# Mutating a nanobody against S-adenosylmethionine decarboxylase proenzyme

Target, bacterial S-adenosylmethionine decarboxylase proenzyme: MKQLGTHLVLDAWQAPQALLDDPETIRRTLTEATAAGHATLIDLHVHQFSPHGVTATATLAESHIAIHTWPEHGYFAADLFFCGRGDPRQALALLQTSLQAQRVQVREIERGFPAPCDRPSEAQAPESAVA

Starting nanobody binder, numbered sequentially along the chain: QVQLVETGGGLVQAGGSLRLSCAASGNIDYNFAIGWFRQAPGKQRELVAAIIGKNVKLYADSVKGRFTISRDNTKGSVYLQMNSLKPEDTAVYYCAARNFFGIYNNRQYWGRGTQVTVSS

The two are predicted to dock like this:
Amino acid sequence: MKQLGTHLVLDAWQAPQALLDDPETIRRTLTEATAAGHATLIDLHVHQFSPHGVTATATLAESHIAIHTWPEHGYFAADLFFCGRGDPRQALALLQTSLQAQRVQVREIERGFPAPCDRPSEAQAPESAVA
Amino acid sequence: QVQLVETGGGLVQAGGSLRLSCAASGNIDYNFAIGWFRQAPGKQRELVAAIIGKNVKLYADSVKGRFTISRDNTKGSVYLQMNSLKPEDTAVYYCAARNFFGIYNNRQYWGRGTQVTVSS
């Protein structure tokens, strides 16, 4: 069984609004998270929305980090996808700590092989009475 | 279950130094981010410093160059060396820890806090 990458999906709540609505804070946080994950930053795009919110994407040699913030809810969503080398869990830990999230939920998804079986796991698939 | 106990607070004159210690009971390993928050009267709690895993460190801008966080892996303890203290550093300092692995990592543990008072 071959895993090609680790994908961490983060929900984070109760983060200070001022941090989440500051594009320079988000830029610095992604830069530092990349370093904490032992990854290489290729490109970083940060977009501030009106009236609130920031989206940022970091392209890494090891894949990516992306984030979107909702300062009005004290909430942000992020995903970290690392292929091969690097430490995405340490990058995630720096990200959530730097933005001071008080409550978090993390999902880890293995990406790659094996491919799913063609036999459907659809318990509610219609009966093939017509076929 | 994690319990955190802070020690090392006290009264010090401006320009002085203090060293805070956070002793963790329970199964603390490198899957934890451990750090210090502070809260002055009437102010919101703020992050001061954290160490993530083995050796990744964060500092608030207000303390960079003056405070140093470190971790003693053999004792399960985290330290905050505070130099060049200012009256603005006066606060209750809380140790906090969070496991950052797995799908069940939403628990943050807190100590009871230790008072640091910096007189002018």
């Amino acid at each position: 069984m071959k895993q090609l990458g680790t994908h961490l999906v983060l929900d984070a709540w109760q983060a200070p609004q001022a941090l989440l609505d500051d594009p320079e804070t988000i830029r610095r946080t992604l830069t530092e998270a990349t370093a904490a994950g032992h990854a290489t930053l290729i490109d970083l795009h940060v977009h501030q929305f009106s009236p609130h919110g920031v989206t940022a994407t970091a392209t890494l040699a090891e894949s990516h980090i992306a984030i979107h913030t909702w300062p009005e809810h004290g909430y942000f969503a992020a995903d970290l996808f690392f292929c091969g080398r690097g430490d995405p869990r340490q990058a995630l830990a720096l990200l959530q700590t730097s933005l001071q999230a008080q409550r978090v939920q993390v999902r880890e998804i293995e990406r790659g092989f094996p491919a799913p079986c063609d036999r459907p796991s659809e318990a509610q698939a219609p009966e093939s009475a017509v076929a | 279950q994690v319990q955190l106990v802070e020690t090392g607070g006290g009264l010090v004159q401006a320009g002085g130094s203090l060293r805070l210690s956070c002793a963790a009971s329970g199964n603390i390993d490198y899957n934890f981010a451990i750090g210090w928050f502070r809260q002055a009267p009437g102010k919101q709690r703020e992050l001061v410093a954290a160490i993530i895993g083995k050796n990744v460190k964060l500092y608030a801008d207000s303390v960079k160059g003056r405070f140093t966080i470190s971790r003693d892996n053999t004792k399960g303890s985290v330290y905050l060396q505070m130099n060049s203290l200012k009256p603005e550093d006066t606060a209750v300092y809380y140790c906090a820890a969070r496991n950052f692995f797995g799908i069940y990592n939403n628990r943050q543990y807190w100590g009871r806090g230790t008072q640091v008072t910096v007189s002018s």

Every structure here was computed, and every verdict on binding was drawn from those models rather than from measurement.

## 1. R98→Q, F100→I, F101→R and N105→Y

These mutations lay in the binder's CDR3 loop. R98 had hydrogen-bonded to the backbone of target A101 and Q102, F100 and F101 had rested against target R89 (F100 also against A93), and N105 against target V106. The predicted hold was neither tighter nor looser, so the starting design remained the parent.

Q98 hydrogen-bonded to target Q96, I100 kept A93 and made a backbone hydrogen bond to R89, R101 formed a salt bridge with target D87, and Y105 grazed target V104. Gains and losses may have cancelled.

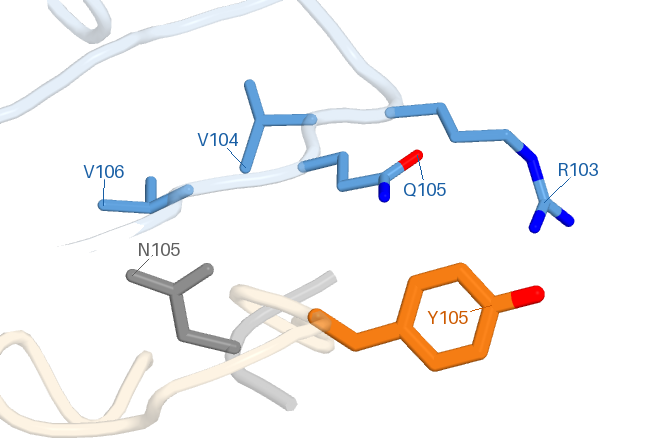
Binder N105→Y beside target R103 to V106, with the old side chain gray, the new one orange and target residues blue. Dashes in these pictures mark polar contacts in a single prediction; the discussion ignores those that don't recur across predictions.

## 2. I52→E, F101→D, N105→Y and Q108→L

In CDR2, I52 had sat against target A93 and L94. In CDR3, F101 had met target R89, N105 had met V106, and Q108 had skimmed Q102. With these mutations, the binder was expected to bind far less tightly, and the parent stayed.

The variant could not be placed reliably. Burying a charge against nonpolar A93 and L94 was a plausible cost, but no mutation was isolated.

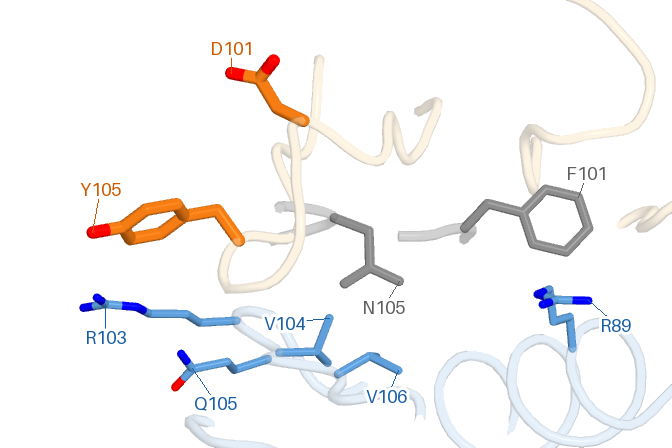
Binder N105→Y and F101→D laid onto the parent's pose, near target R89 and R103 to V106.

## 3. G53→S, L58→N, F100→R and N105→H

In CDR2, G53 had brushed target Q90 and L58 had touched S98. F100 had covered target R89 and A93, and N105 had met V106. When these mutations went in, predicted affinity fell sharply, and they were dropped.

No dependable binding position emerged. An arginine beside target R89 might have been repelled, though the other changes could equally have mattered.

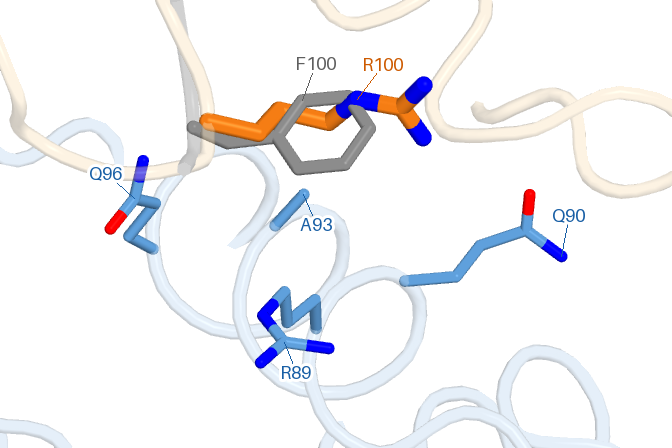
Binder F100→R laid onto the parent's pose, near target R89, Q90, A93 and Q96.

## 4. R98→I

Binder R98 had hydrogen-bonded to the backbone of target A101 and Q102. Swapping in isoleucine gave a much weaker binder in the model, so the parent was retained.

I98 only grazed target Q96. Its side chain cannot form hydrogen bonds, and in this setting it apparently gained too little packing to compensate.

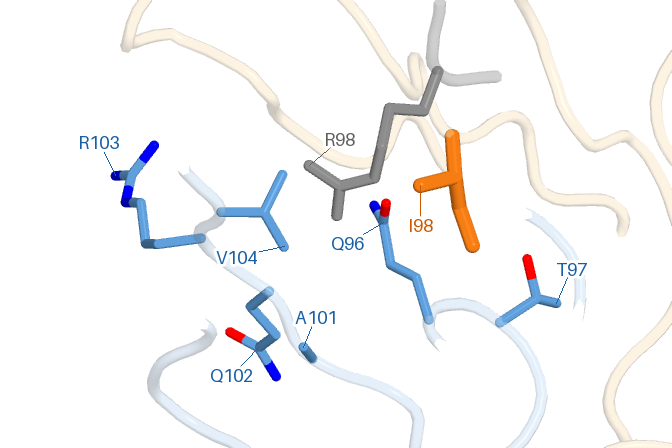
Binder R98→I with target Q96, T97 and A101 to V104.

## 5. L58→R, F100→N, N105→D and N106→A

L58 had contacted target S98, F100 had contacted R89 and A93, and N105 and N106 had lain along the target strand at V106 and V104. This variant was predicted to grip far worse and was set aside.

Its placement was uncertain. Shrinking F100 and N106 may have removed useful surface, while the new charges complicated any single explanation.

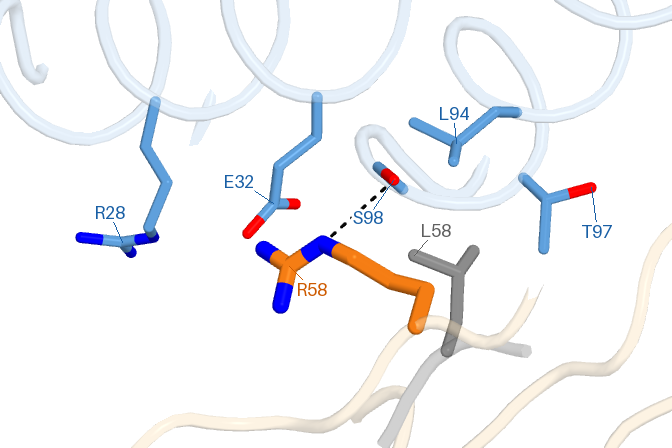
Binder L58→R with target R28, E32, L94, T97 and S98.

## 6. L58→Y, R98→I and N105→T

L58 had touched target S98, R98 had bonded to the target backbone at A101 and Q102, and N105 had touched V106. The modelled hold became far looser, leaving the parent unchanged.

The model found no convincing arrangement. R98→I had been costly alone and might have sufficed here.

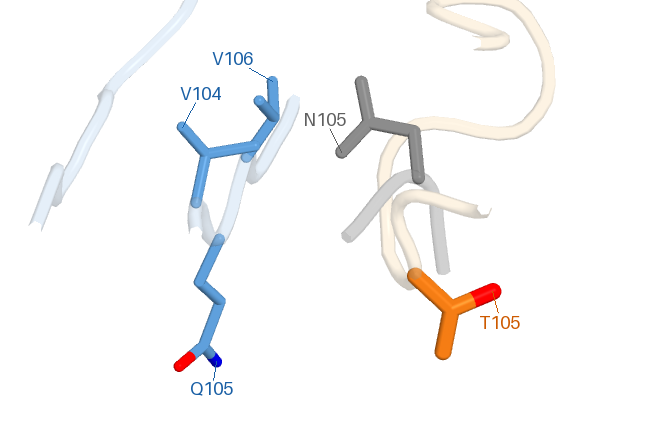
Binder N105→T with target V104, Q105 and V106.

## 7. F101→E

The ring of binder F101 had leaned on target R89. With glutamate there, the binder was expected to bind more tightly, and this variant became the parent.

E101 made only slight contact with R89, while binder V56 lost target Q90 and binder R98 lost its bond to Q102. An acid might suit the nearby arginine, but the contacts did not explain the gain.

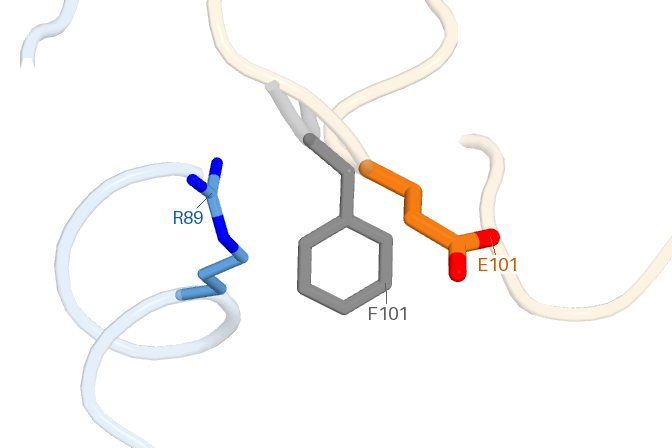
Binder F101→E beside target R89.

## 8. I52→L

Binder I52 had nestled against A93 and L94 on a target helix. When leucine replaced it, predicted affinity dropped steeply, so I52 stayed.

The variant had no trustworthy docked position. Both residues are nonpolar and equal in size, which suggested that isoleucine's shape, branched close to the backbone, mattered.

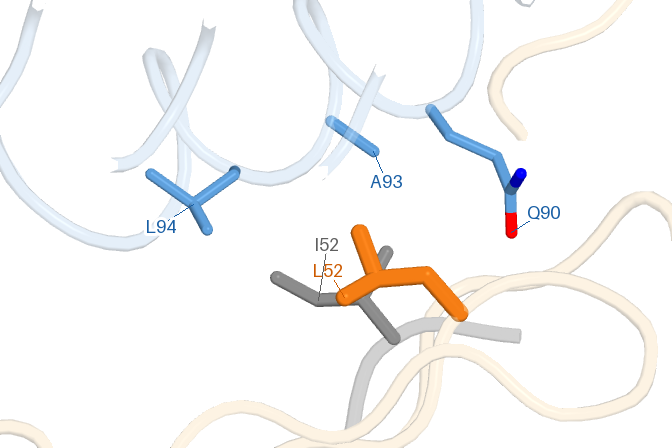
Binder I52→L with target Q90, A93 and L94.

## 9. Q108→M

Binder Q108 had no consistent target contact in this parent. Swapping in methionine produced a stronger predicted binder, which became the parent.

M108 hydrogen-bonded through its backbone to target Q102, including to that residue's backbone. Binder F37 gained target Q100, R98 regained Q102, and Y104 bonded to Q96. Binder L47, D61 and N106 lost contacts with target T97, R28 and V104, respectively. Methionine may have helped seat CDR3 along the target strand.

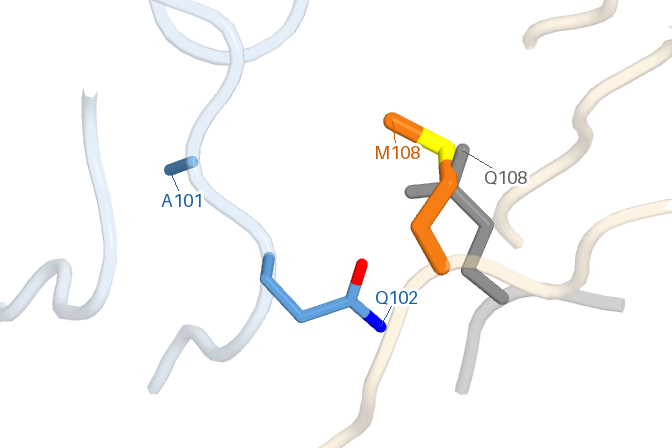
Binder Q108→M with target A101 and Q102.

## 10. R98→I, N105→I and N106→L

R98 had hydrogen-bonded to target Q96, A101 and Q102 and touched V104. N105 had bonded to target R103 and touched Q105, while N106 had paired backbones with V104. This variant gripped better in the prediction, and all its mutations were carried forward.

I98 lay against target Q96 and T97, and I105 against Q105. L106 kept the backbone pairing, added a backbone bond to Q96, and reached target L92, V104 and V106, a nonpolar patch suited to leucine. Binder F37, R45 and I52 gained contacts, while I52 lost target T97 and I103 lost target R107 and E108. R98→I had hurt earlier, so its effect probably depended on its neighbours, including M108. No mutation could be credited alone.

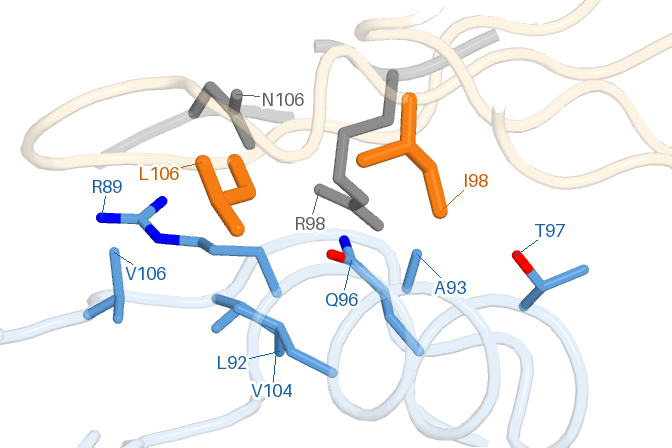
Binder N106→L and R98→I with target R89, L92, A93, Q96, T97, V104 and V106.

## 11. V56→Y, F100→E, Y104→T and M108→N

V56 in CDR2 had touched target A36, and F100 had engaged R89, Q90 and A93. Y104 had touched target Q105 and paired with V106. M108 had bonded to target Q102 and also covered Q96, T97 and Q100. The computed hold was about the same, so the parent stood.

Y56 bonded to target E32 and spread over A35, A36 and L94, while E100 made no lasting contact. T104 and N108 kept their backbone bonds but lost packing. Binder E101 left target R89 for a salt bridge with R103. The gains perhaps offset the losses.

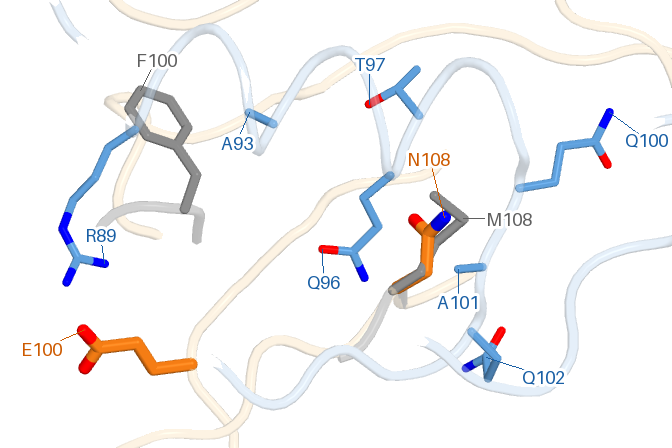
Binder M108→N and F100→E with target R89, A93, Q96, T97 and Q100 to Q102.

## 12. K54→N, R107→Q and M108→N

K54 in CDR2 had no steady partner, R107 in CDR3 had sat near the like-charged target R103, and M108 had spanned target Q96, T97, Q100 and Q102. With these mutations, the binder was expected to bind much less tightly, and none was kept.

No reliable complex emerged. Losing methionine's packing may have contributed, but variant 11 had tolerated N108, so the cause remained unclear.

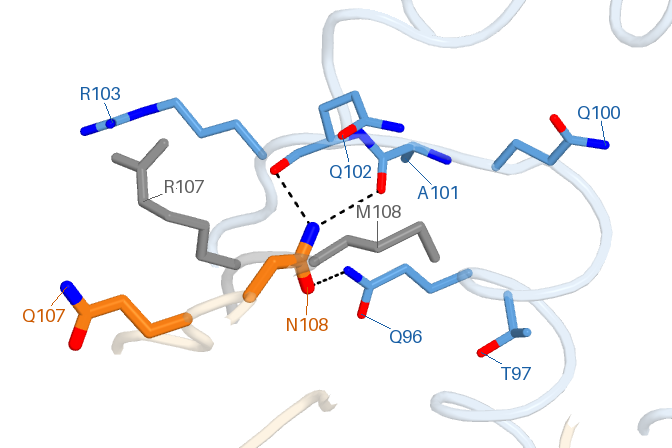
Binder M108→N and R107→Q with target Q96, T97 and Q100 to R103.

## 13. F32→I, V56→Y, L58→H and R107→I

F32 in CDR1 had lacked a stable contact, V56 had met target A36, L58 had met L94, and R107 had faced target R103. When these mutations went in, predicted affinity rose, making this the parent.

I32 brushed target A93, Y56 covered A35 and A36, H58 touched E32 and L94, and I107 rested against R103. Binder R45 gained a hydrogen bond to target Q100, while F100 lost R89 and Q90. Broader helix coverage and relief of charge repulsion were both plausible reasons, though neither was isolated.

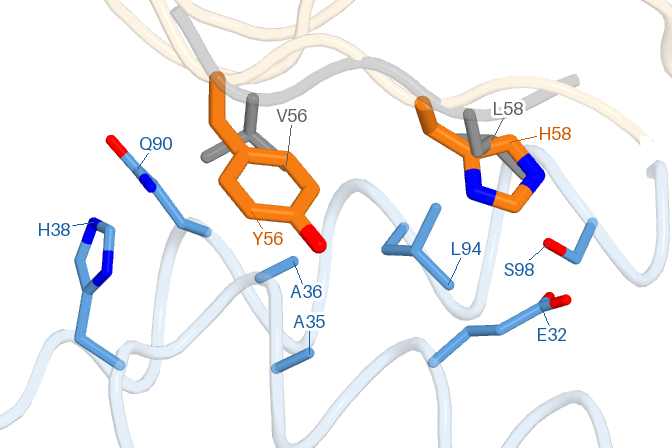
Binder V56→Y and L58→H with target E32, A35, A36, H38, Q90, L94 and S98.

## 14. Y30→S, I32→T, A33→T and M108→P

In CDR1, Y30 had no regular contact, I32 had skimmed target A93, and A33 had skimmed A93 and T97. M108 had both packed and hydrogen-bonded around target Q102. Swapping these in gave a far weaker predicted binder, so the parent remained.

The CDR1 contacts stayed marginal. P108 touched Q102 but lost the backbone bonds and wider packing. Binder Q44 lost target L19 and L106 lost packing with V104, although E101 gained a salt bridge to R103. Proline lacks a backbone NH, making it the likeliest, though unproven, cause.

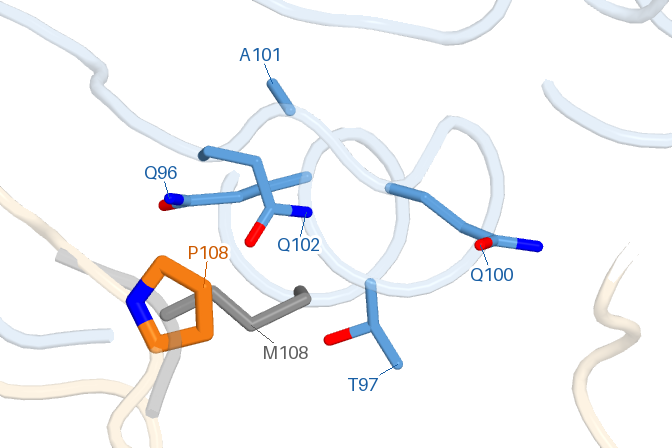
Binder M108→P with target Q96, T97 and Q100 to Q102.

## 15. I32→T

Binder I32 had lightly touched target A93. With threonine, the modelled grip was about the same, and the parent was kept.

T32 touched A93 just as lightly, suggesting a peripheral position. This mutation alone was therefore unlikely to explain the drop in variant 14.

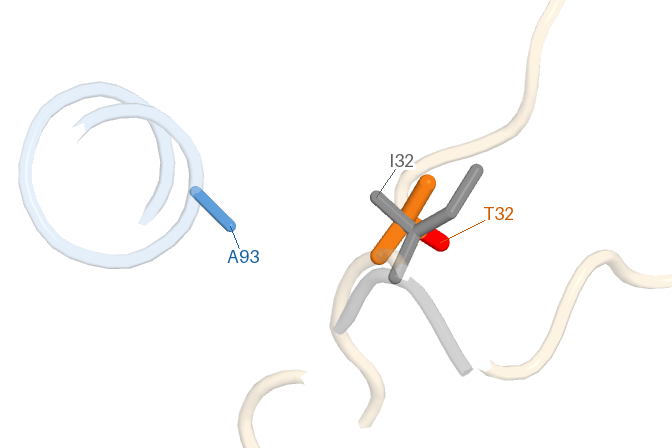
Binder I32→T beside target A93.

## 16. Y56→W

Binder Y56 had covered target A35 and A36. With tryptophan, the predicted hold was neither tighter nor looser, so Y56 stayed.

W56 kept those contacts and reached target H38. Either ring apparently covered the alanines adequately.

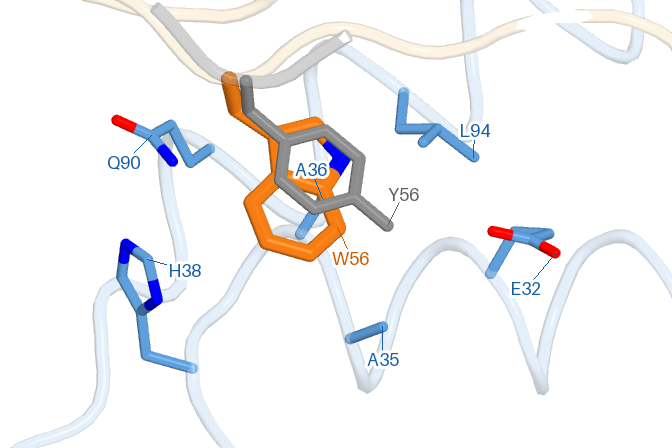
Binder Y56→W with target E32, A35, A36, H38, Q90 and L94.

## What this target wants from a binder

The best design was variant 13, carrying F32→I, V56→Y, L58→H, R98→I, F101→E, N105→I, N106→L, R107→I and Q108→M. It was predicted to bind far better than the start, with a confidently modelled interface.

Final sequence: QVQLVETGGGLVQAGGSLRLSCAASGNIDYNIAIGWFRQAPGKQRELVAAIIGKNYKHYADSVKGRFTISRDNTKGSVYLQMNSLKPEDTAVYYCAAINFEGIYILIMYWGRGTQVTVSS

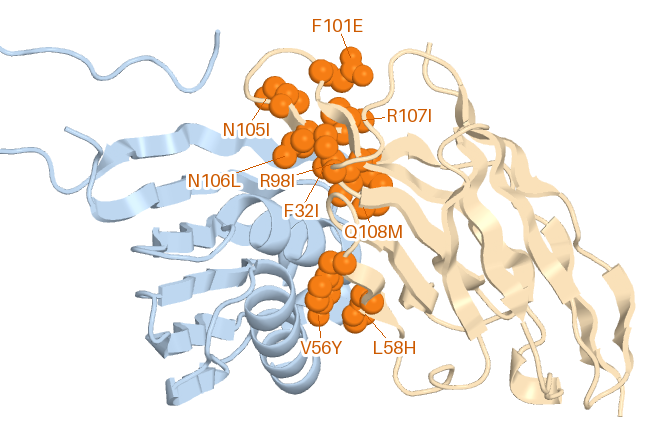
The whole final complex, with the target pale blue, the binder pale orange and side chains that differ from the start as orange spheres.

The predictions favored a CDR3 that paired with the target strand, joining the backbones of binder 104, 106 and 108 to target V106, V104 and Q102. They favored methionine at 108 and, in combination, nonpolar side chains at 98 and 105 to 107. Glutamate was preferred to phenylalanine at 101, for unclear reasons.

On the target helices, the models favored isoleucine at binder 52 against A93 and L94. They accommodated tyrosine or tryptophan at 56 over A35 and A36, and histidine at 58 near E32. Binder framework residues F37, Q44, R45, L47 and W110 added contacts with target L19, T97, Q100 and Q102.

The predictions argued against leucine at binder 52 and against removing R98 without supporting changes. Less certainly, since these came in combinations, they disfavored charge at 52, proline at 108 and a positive side chain at 107 facing target R103.